Student: The target is a type II toxin-antitoxin system RelE/ParE family toxin from a Deltaproteobacteria bacterium: MRRYVLGPHFVRDFRALEALMSPADMETFDALLAAIVRDPESPQRVPSFYDPIRPSWLRRADPFLVHYAFNAERDEVAFLNLFRRR

The starting binder is a nanobody, numbered sequentially along its chain: QVQLQESGGGLVQAGGSLRLSCAASGSILLITGMGWYRQAPGKQRELVAAISSSGSTKYANSVKGRFTISRDNAANTVYLQMNSLKPEDTAVYYCNVRAYTTEALASDYWGQGTQVTVSS

Co-folded model of the target and the binder:
């Protein structure tokens, strides 16, 4: 399995959103993180322009949007932020 | 790798109380849920109580009002306060933790079990 880390803002975001998660939301969240770790260069990812020097990406599985970075040299995913839409 | 250390079981008379503890250690990045299950001889393992990282709780109907689950997030520890114990509560009690680790995505980890015996 590819290495991954959970950034401090990601963990804070999860804890703030968990109270709103149904069991189905929790399954979607777990599956999205797994999909990103399995294929961090998926064509389903969208560039995030948050930092023009350090590339980062967004992937969606409603209601979640995950912000992450991928270091190809280290083969490592870093989860940066978690957002929830309706 | 996650290790769960359960404690607090034992023999108690009906109407008595026990407090179970379970401390999680290892390569833990995030615990998303903690809970207690029990299994009596000849029966299937059943949920007793669960608690989310935000503190939301769920209880089996048979223990509601008598048992209280709580957690200490700083210590990665979950507790089960068991009051008004009945002989029907006699079982092996198992701690469950759902966690992300450096070695795996979200997975369930189980303790070795602690015996609770309630005599009449």
């Amino acid at each position: 399995m590819r290495r991954y880390v959970l950034g401090p803002h990601f963990v804070r975001d999860f804890r703030a959103l968990e109270a709103l998660m149904s069991p189905a939301d929790m399954e979607t969240f777990d599956a999205l993180l797994a999909a990103i770790v399995r294929d961090p260069e998926s064509p389903q990812r969208v560039p995030s322009f948050y930092d023009p020097i350090r590339p980062s990406w967004l992937r969606r599985a409603d209601p979640f949007l995950v912000h992450y970075a991928f270091n190809a040299e280290r083969d490592e995913v870093a989860f940066l932020n978690l957002f929830r839409r309706r | 790798q996650v290790q769960l250390q359960e404690s607090g079981g034992g023999l108690v008379q009906a109407g008595g109380s026990l407090r179970l503890s379970c401390a999680a250690s290892g390569s833990i990045l995030l615990i998303t849920g903690m809970g207690w299950y029990r299994q009596a001889p000849g029966k299937q393992r059943e949920l007793v109580a669960a608690i989310s990282s935000s503190g939301s709780t769920k209880y089996a109907n048979s223990v509601k009002g008598r048992f209280t689950i709580s957690r200490d997030n700083a210590a990665n520890t979950v507790y089960l306060q068991m009051n008004s114990l009945k002989p029907e509560d006699t079982a092996v009690y198992y701690c469950n933790v759902r966690a992300y680790t450096t070695e795996a995505l979200a997975s369930d980890y189980w303790g070795q079990g602690t015996q609770v015996t309630v005599s009449s």

What is the site like?

Tutor: Target Tyr4 and Leu6 lie on a strand, beside helices carrying nonpolar Phe14, Met26, Leu33 and Val37 and charged Arg15, Glu18 and Asp30. Every structure and outcome here is computed, however believable, and none is measured.

Student: The first step makes Ser54Ala in CDR2 and Arg98Ser in CDR3. What happens?

Tutor: The variant is inferior by the score, so the start remains the incumbent, our best design so far. Ala54 keeps serine's backbone hydrogen bond to target Glu18 and its contact with Ala19. Ser98 loses arginine's salt bridge to target Asp30, the likelier cost.

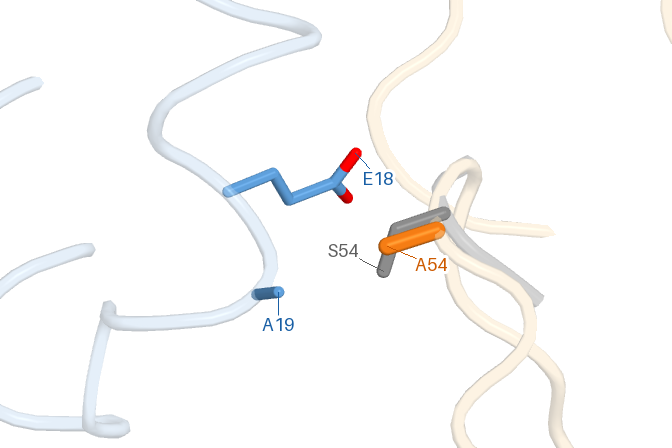
Ser54Ala beside target Glu18 and Ala19, with the old side chain gray, the new one orange and target residues blue. Dashes in these pictures mark polar contacts in a single prediction; the discussion ignores those that don't recur across predictions.

Student: What about Leu29Phe and Thr32Leu in CDR1?

Tutor: That gives a poorer predicted binder. Phe29 adds target Val5 to leucine's contacts with Tyr4 and Leu6, while Leu32 meets target Phe14 and Met26 as threonine does. These contacts don't explain the decline.

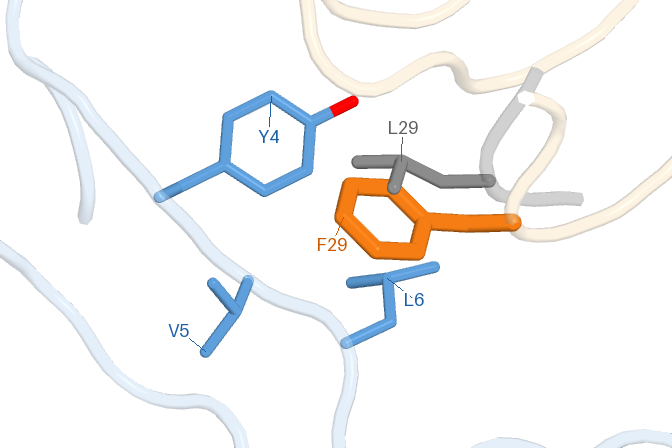
Leu29Phe with target Tyr4, Val5 and Leu6.

Student: And Gly33Ile in CDR1 with Ser53Asn in CDR2?

Tutor: The pair is computed to be favorable and is carried forward. Ser53 bonds only to target Glu18; Asn53 keeps the backbone bond there, rests against Phe14 and hydrogen-bonds to Arg15, perhaps through its longer reach. Binder position 33 has no stable contact either way, though isoleucine could help indirectly.

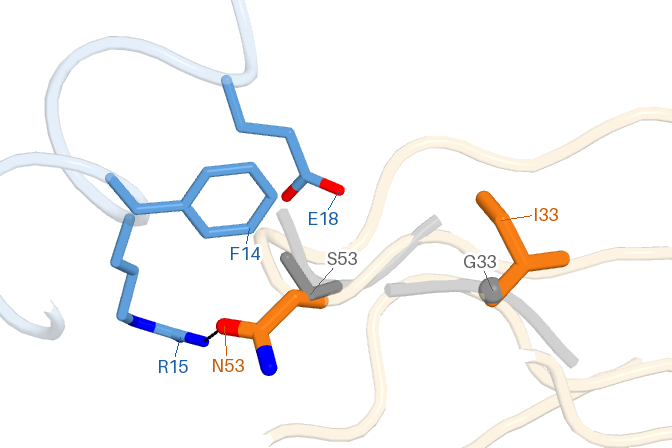
Ser53Asn and Gly33Ile with target Phe14, Arg15 and Glu18.

Student: Suppose we combine Leu29Phe, Leu30Arg and Asn53Ser.

Tutor: It is far less likely to bind, by the model, and has no reliable placement. In the incumbent, binder Leu30 lies against target Leu6 and Phe14. A charge probably suits that oily patch badly, but the other substitutions may share the blame.

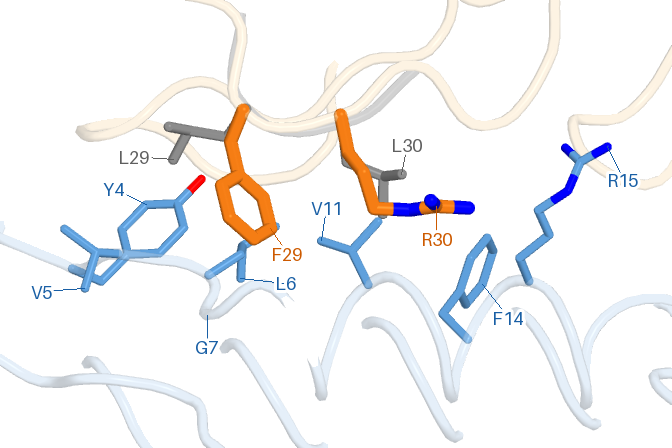
Leu29Phe and Leu30Arg, overlaid on the earlier pose, near target Tyr4, Leu6 and Phe14.

Student: How do Ser52Phe in CDR2 and Tyr100Phe in CDR3 fare?

Tutor: They score about level, and the incumbent stays. Ser52 only grazes target Glu18, whereas Phe52 covers Glu18 and Ala19. Phe100 keeps target Tyr4 and Leu33 and trades Phe29 for Leu6, but lacks the hydroxyl that bonds to Asp30. Gains and losses may cancel.

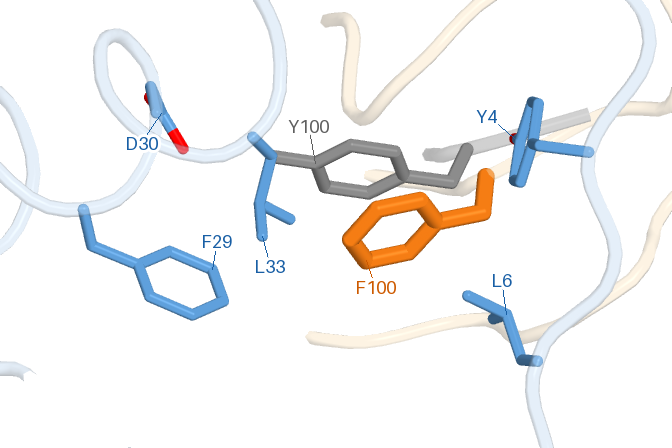
Tyr100Phe among target Tyr4, Leu6, Phe29, Asp30 and Leu33.

Student: What of Ala104Trp and Leu105Val in CDR3?

Tutor: They are computed to be strongly unfavorable, leaving the binder's position uncertain. Ala104 normally bonds through its backbone to target Tyr4, and Leu105 nestles against Met1, Tyr4, Ala34 and Val37. Tryptophan may crowd the strand, or valine may fall short of that patch.

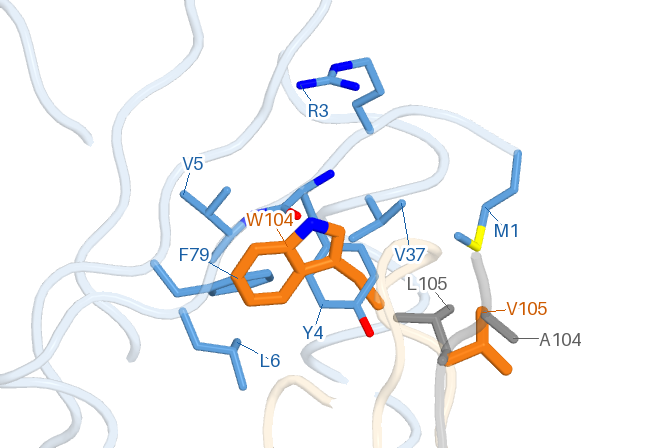
Ala104Trp and Leu105Val, overlaid on the earlier pose, near target Met1, Tyr4 and Val37.

Student: And Thr32Leu with Tyr100Ser?

Tutor: This is a much poorer predicted binder, with no dependable pose. Serine cannot replace the ring lying against target Tyr4, Phe29 and Leu33. Since Leu32 still allows a pose in the second step, losing the ring is the stronger suspect.

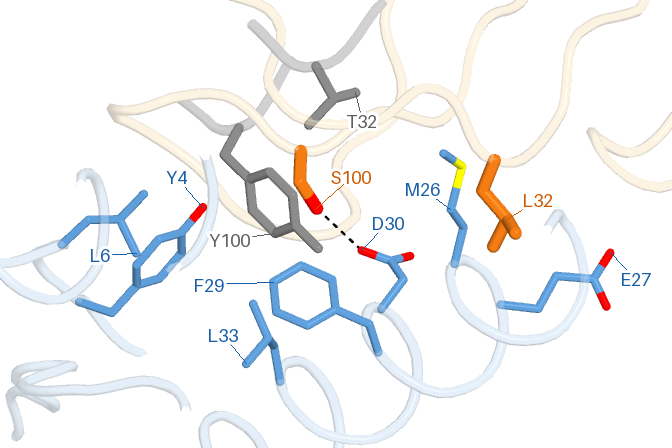
Tyr100Ser and Thr32Leu with target Tyr4, Met26, Phe29 and Leu33.

Student: What does Thr32Ser do alongside Ser52Phe?

Tutor: The design is superior by the score and becomes the incumbent. Ser32 keeps target Phe14, gives up Met26 and gains a hydrogen bond to Glu18, while Phe52 again covers Glu18 and Ala19. Binder Arg98 now reaches Met26, although Ser54 loses its bonds to Glu18. The new hydrogen bond and the ring may work together.

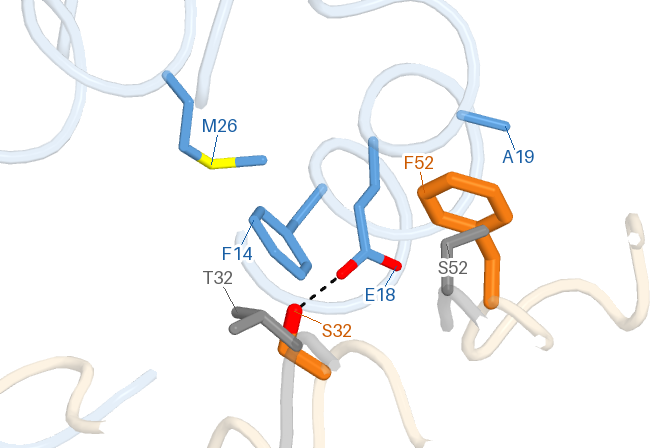
Thr32Ser and Ser52Phe with target Phe14, Glu18, Ala19 and Met26.

Student: Then Leu29Phe, Phe52Ser and Arg98Lys?

Tutor: By the model, binding becomes far less likely. Binder Phe29 spreads from target Tyr4 onto Val5 and Leu6, but Ser52 loses Ala19. Lys98 keeps the salt bridge to target Asp30 without touching Met26, and binder Ser32 stops bonding to Glu18.

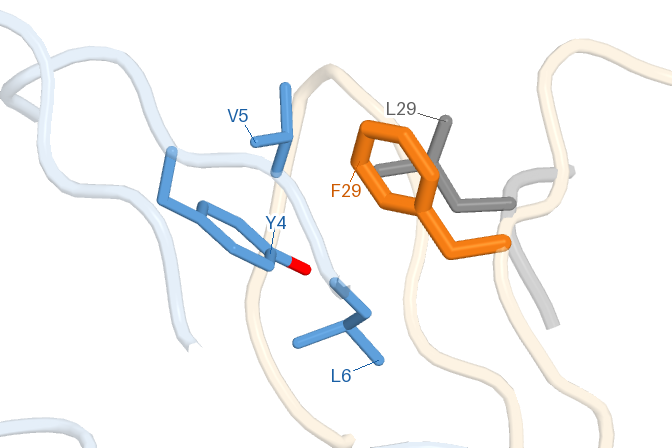
Leu29Phe beside target Tyr4, Val5 and Leu6.

Student: How about Ala104Pro with Leu105Phe?

Tutor: That is far inferior by the score. Proline has no backbone NH, and position 104 loses its bond to target Tyr4, though binder Glu103 makes one instead. Pro104 takes over leucine's patch on target Leu33, Ala34 and Val37, while Phe105 ends up against charged Asp30. The shifted loop presumably fits less well.

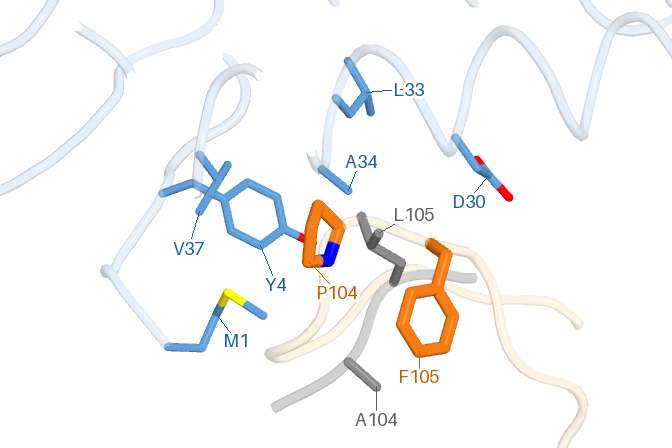
Ala104Pro and Leu105Phe, with the old binder overlaid on the new pose, near target Tyr4, Asp30, Leu33 and Val37.

Student: And Asn53Ser with Ser54Thr?

Tutor: The predicted binder is much poorer. Asn53 by now bonds to target Arg15 and Glu18, whereas Ser53 bonds only to Glu18. Thr54 leans on Arg15, which Ser54 just brushes, but that apparently cannot replace the hydrogen bonds.

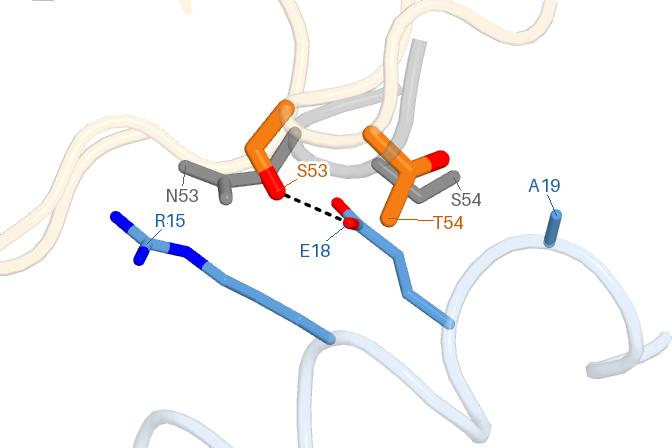
Asn53Ser and Ser54Thr with target Arg15, Glu18 and Ala19.

Student: What if we make just Phe52Ser and Arg98Lys?

Tutor: These are computed to be very unfavorable even without Leu29Phe. Again the salt bridge to target Asp30 survives, while the packing on Ala19 and Met26 and binder Ser32's bond to Glu18 disappear. The ring, arginine's broader side chain, or both seem to matter.

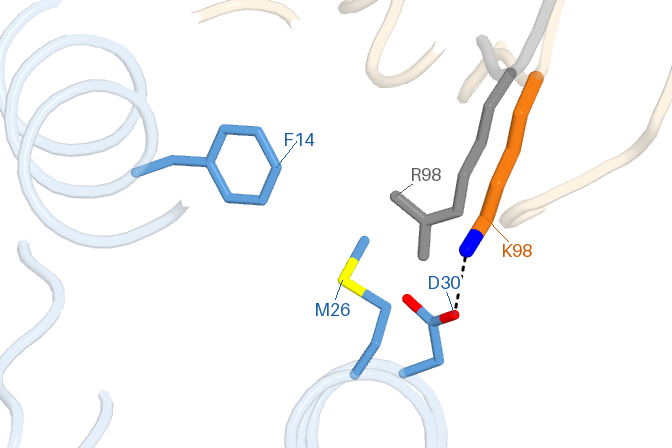
Arg98Lys with target Phe14, Met26 and Asp30.

Student: What comes of Asn53Lys and Leu105Val?

Tutor: The variant is much less likely to bind, by the model, and cannot be placed with confidence. Lysine would put a positive charge where asparagine bonds to target Arg15. Valine shortens the side chain against target Leu33, Ala34 and Val37, and both variants containing it lack a clear pose, though it never appears alone.

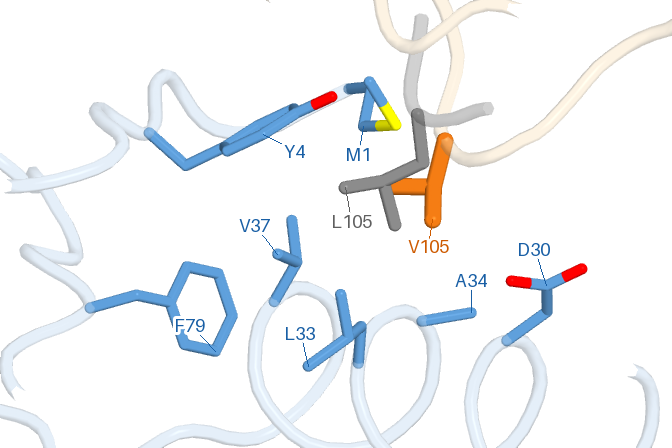
Leu105Val near target Tyr4, Leu33, Ala34 and Val37.

Student: And Phe52Glu with Ser54Lys?

Tutor: By the score, it is markedly inferior. Glu52 bonds to the backbone of target Ala19 but puts a negative charge near Glu18, where the ring is neutral. Lys54 lies against target Arg15, also a like charge. Repulsion could contribute.

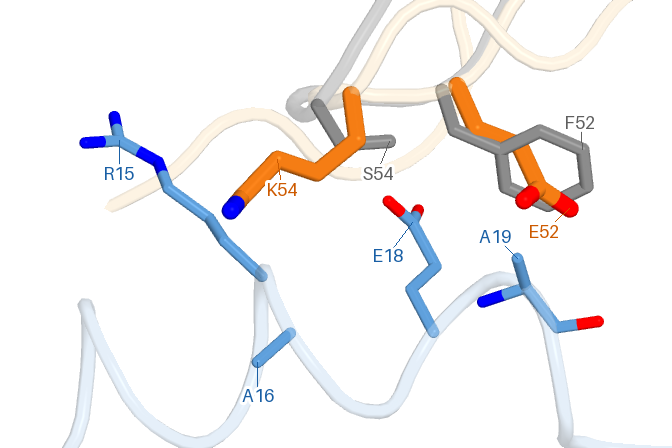
Phe52Glu and Ser54Lys with target Arg15, Glu18 and Ala19.

Student: What about Phe52Ile with Ser54Lys?

Tutor: This too is a far poorer predicted binder. Ile52 touches target Glu18 but misses Ala19, and Lys54 finds no lasting partner. Binder Ser32 loses its bond to Glu18, and Asn53 its bonds to Arg15. Repulsion at 52 therefore cannot explain both variants; the missing ring or the shared lysine might.

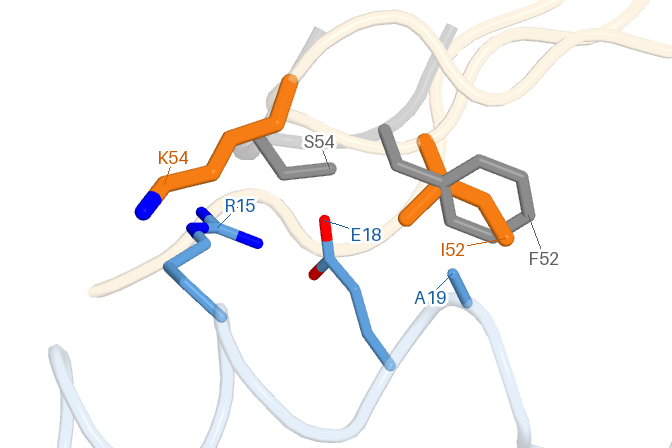
Phe52Ile and Ser54Lys with target Arg15, Glu18 and Ala19.

Student: How do Ile33Asp in CDR1 and Thr101Asp in CDR3 do?

Tutor: They are computed to be highly unfavorable, and no trustworthy pose emerges. In the incumbent, Ile33 now bonds through its backbone to target Glu18, and Thr101 likewise to Tyr4. Aspartate could keep such bonds in principle, but it may repel Glu18 or disturb either loop.

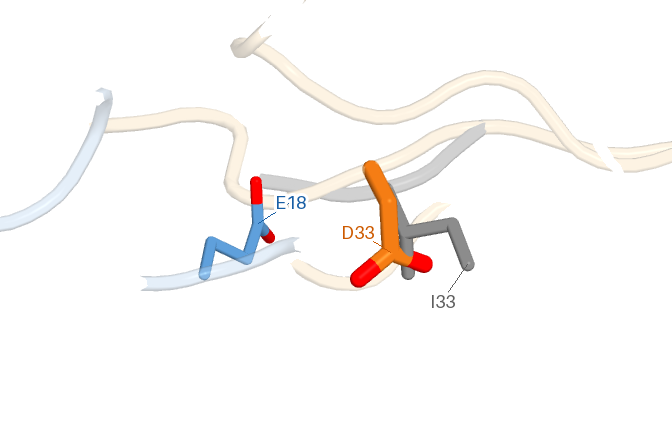
Ile33Asp, overlaid on the earlier pose, near target Glu18.

Student: And Ser56Thr in CDR2, with Tyr100Phe and Asp108Tyr in CDR3?

Tutor: This is a better predicted binder, and all three substitutions are kept. Thr56 settles against target Ala19, which serine hardly reaches. Tyr100 here touches target Tyr4 and Leu6 with no steady bond to Asp30, so its hydroxyl may be dispensable; Phe100 adds Phe14 and Leu33. Position 108 has no stable contact before or after, and the credit cannot be divided.

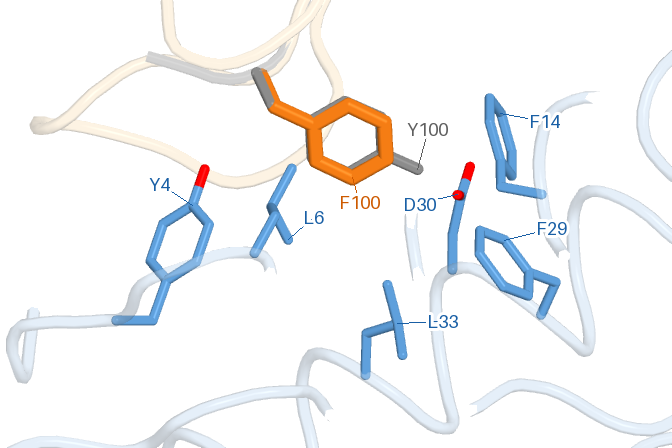
Tyr100Phe among target Tyr4, Leu6, Phe14 and Leu33.

Student: Which design is best overall?

Tutor: That one, far superior to the start by the score and with a confidently predicted interface. It carries Thr32Ser, Gly33Ile, Ser52Phe, Ser53Asn, Ser56Thr, Tyr100Phe and Asp108Tyr: QVQLQESGGGLVQAGGSLRLSCAASGSILLISIMGWYRQAPGKQRELVAAIFNSGTTKYANSVKGRFTISRDNAANTVYLQMNSLKPEDTAVYYCNVRAFTTEALASYYWGQGTQVTVSS

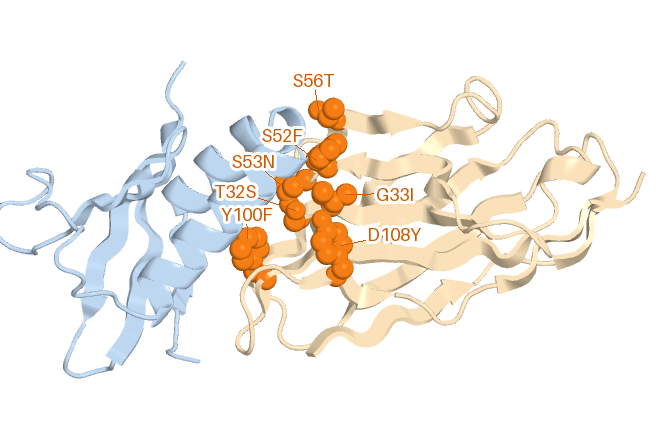
The final complex, target pale blue and binder pale orange, with side chains that differ from the start as orange spheres.

Student: So what does this target want from a binder?

Tutor: The predictions favor leucines at binder positions 29, 30 and 105 and an aromatic ring at 100, covering the nonpolar surface around target Tyr4, Leu6, Phe14, Leu33 and Val37. Binder Thr101 and Ala104 hold Tyr4 through their backbones, and Arg98 pairs with target Asp30 while resting on Met26. Around target Arg15, Glu18 and Ala19, they favor neutral side chains: Ser32 and Asn53 for hydrogen bonds, Phe52 and Thr56 for packing.

They disfavor designs that add charge at binder positions 30, 33, 52 to 54 or 101, shrink 52 or 100, enlarge 29 or 104, or replace Arg98 or Leu105. Since every step combines substitutions, each single preference remains an inference.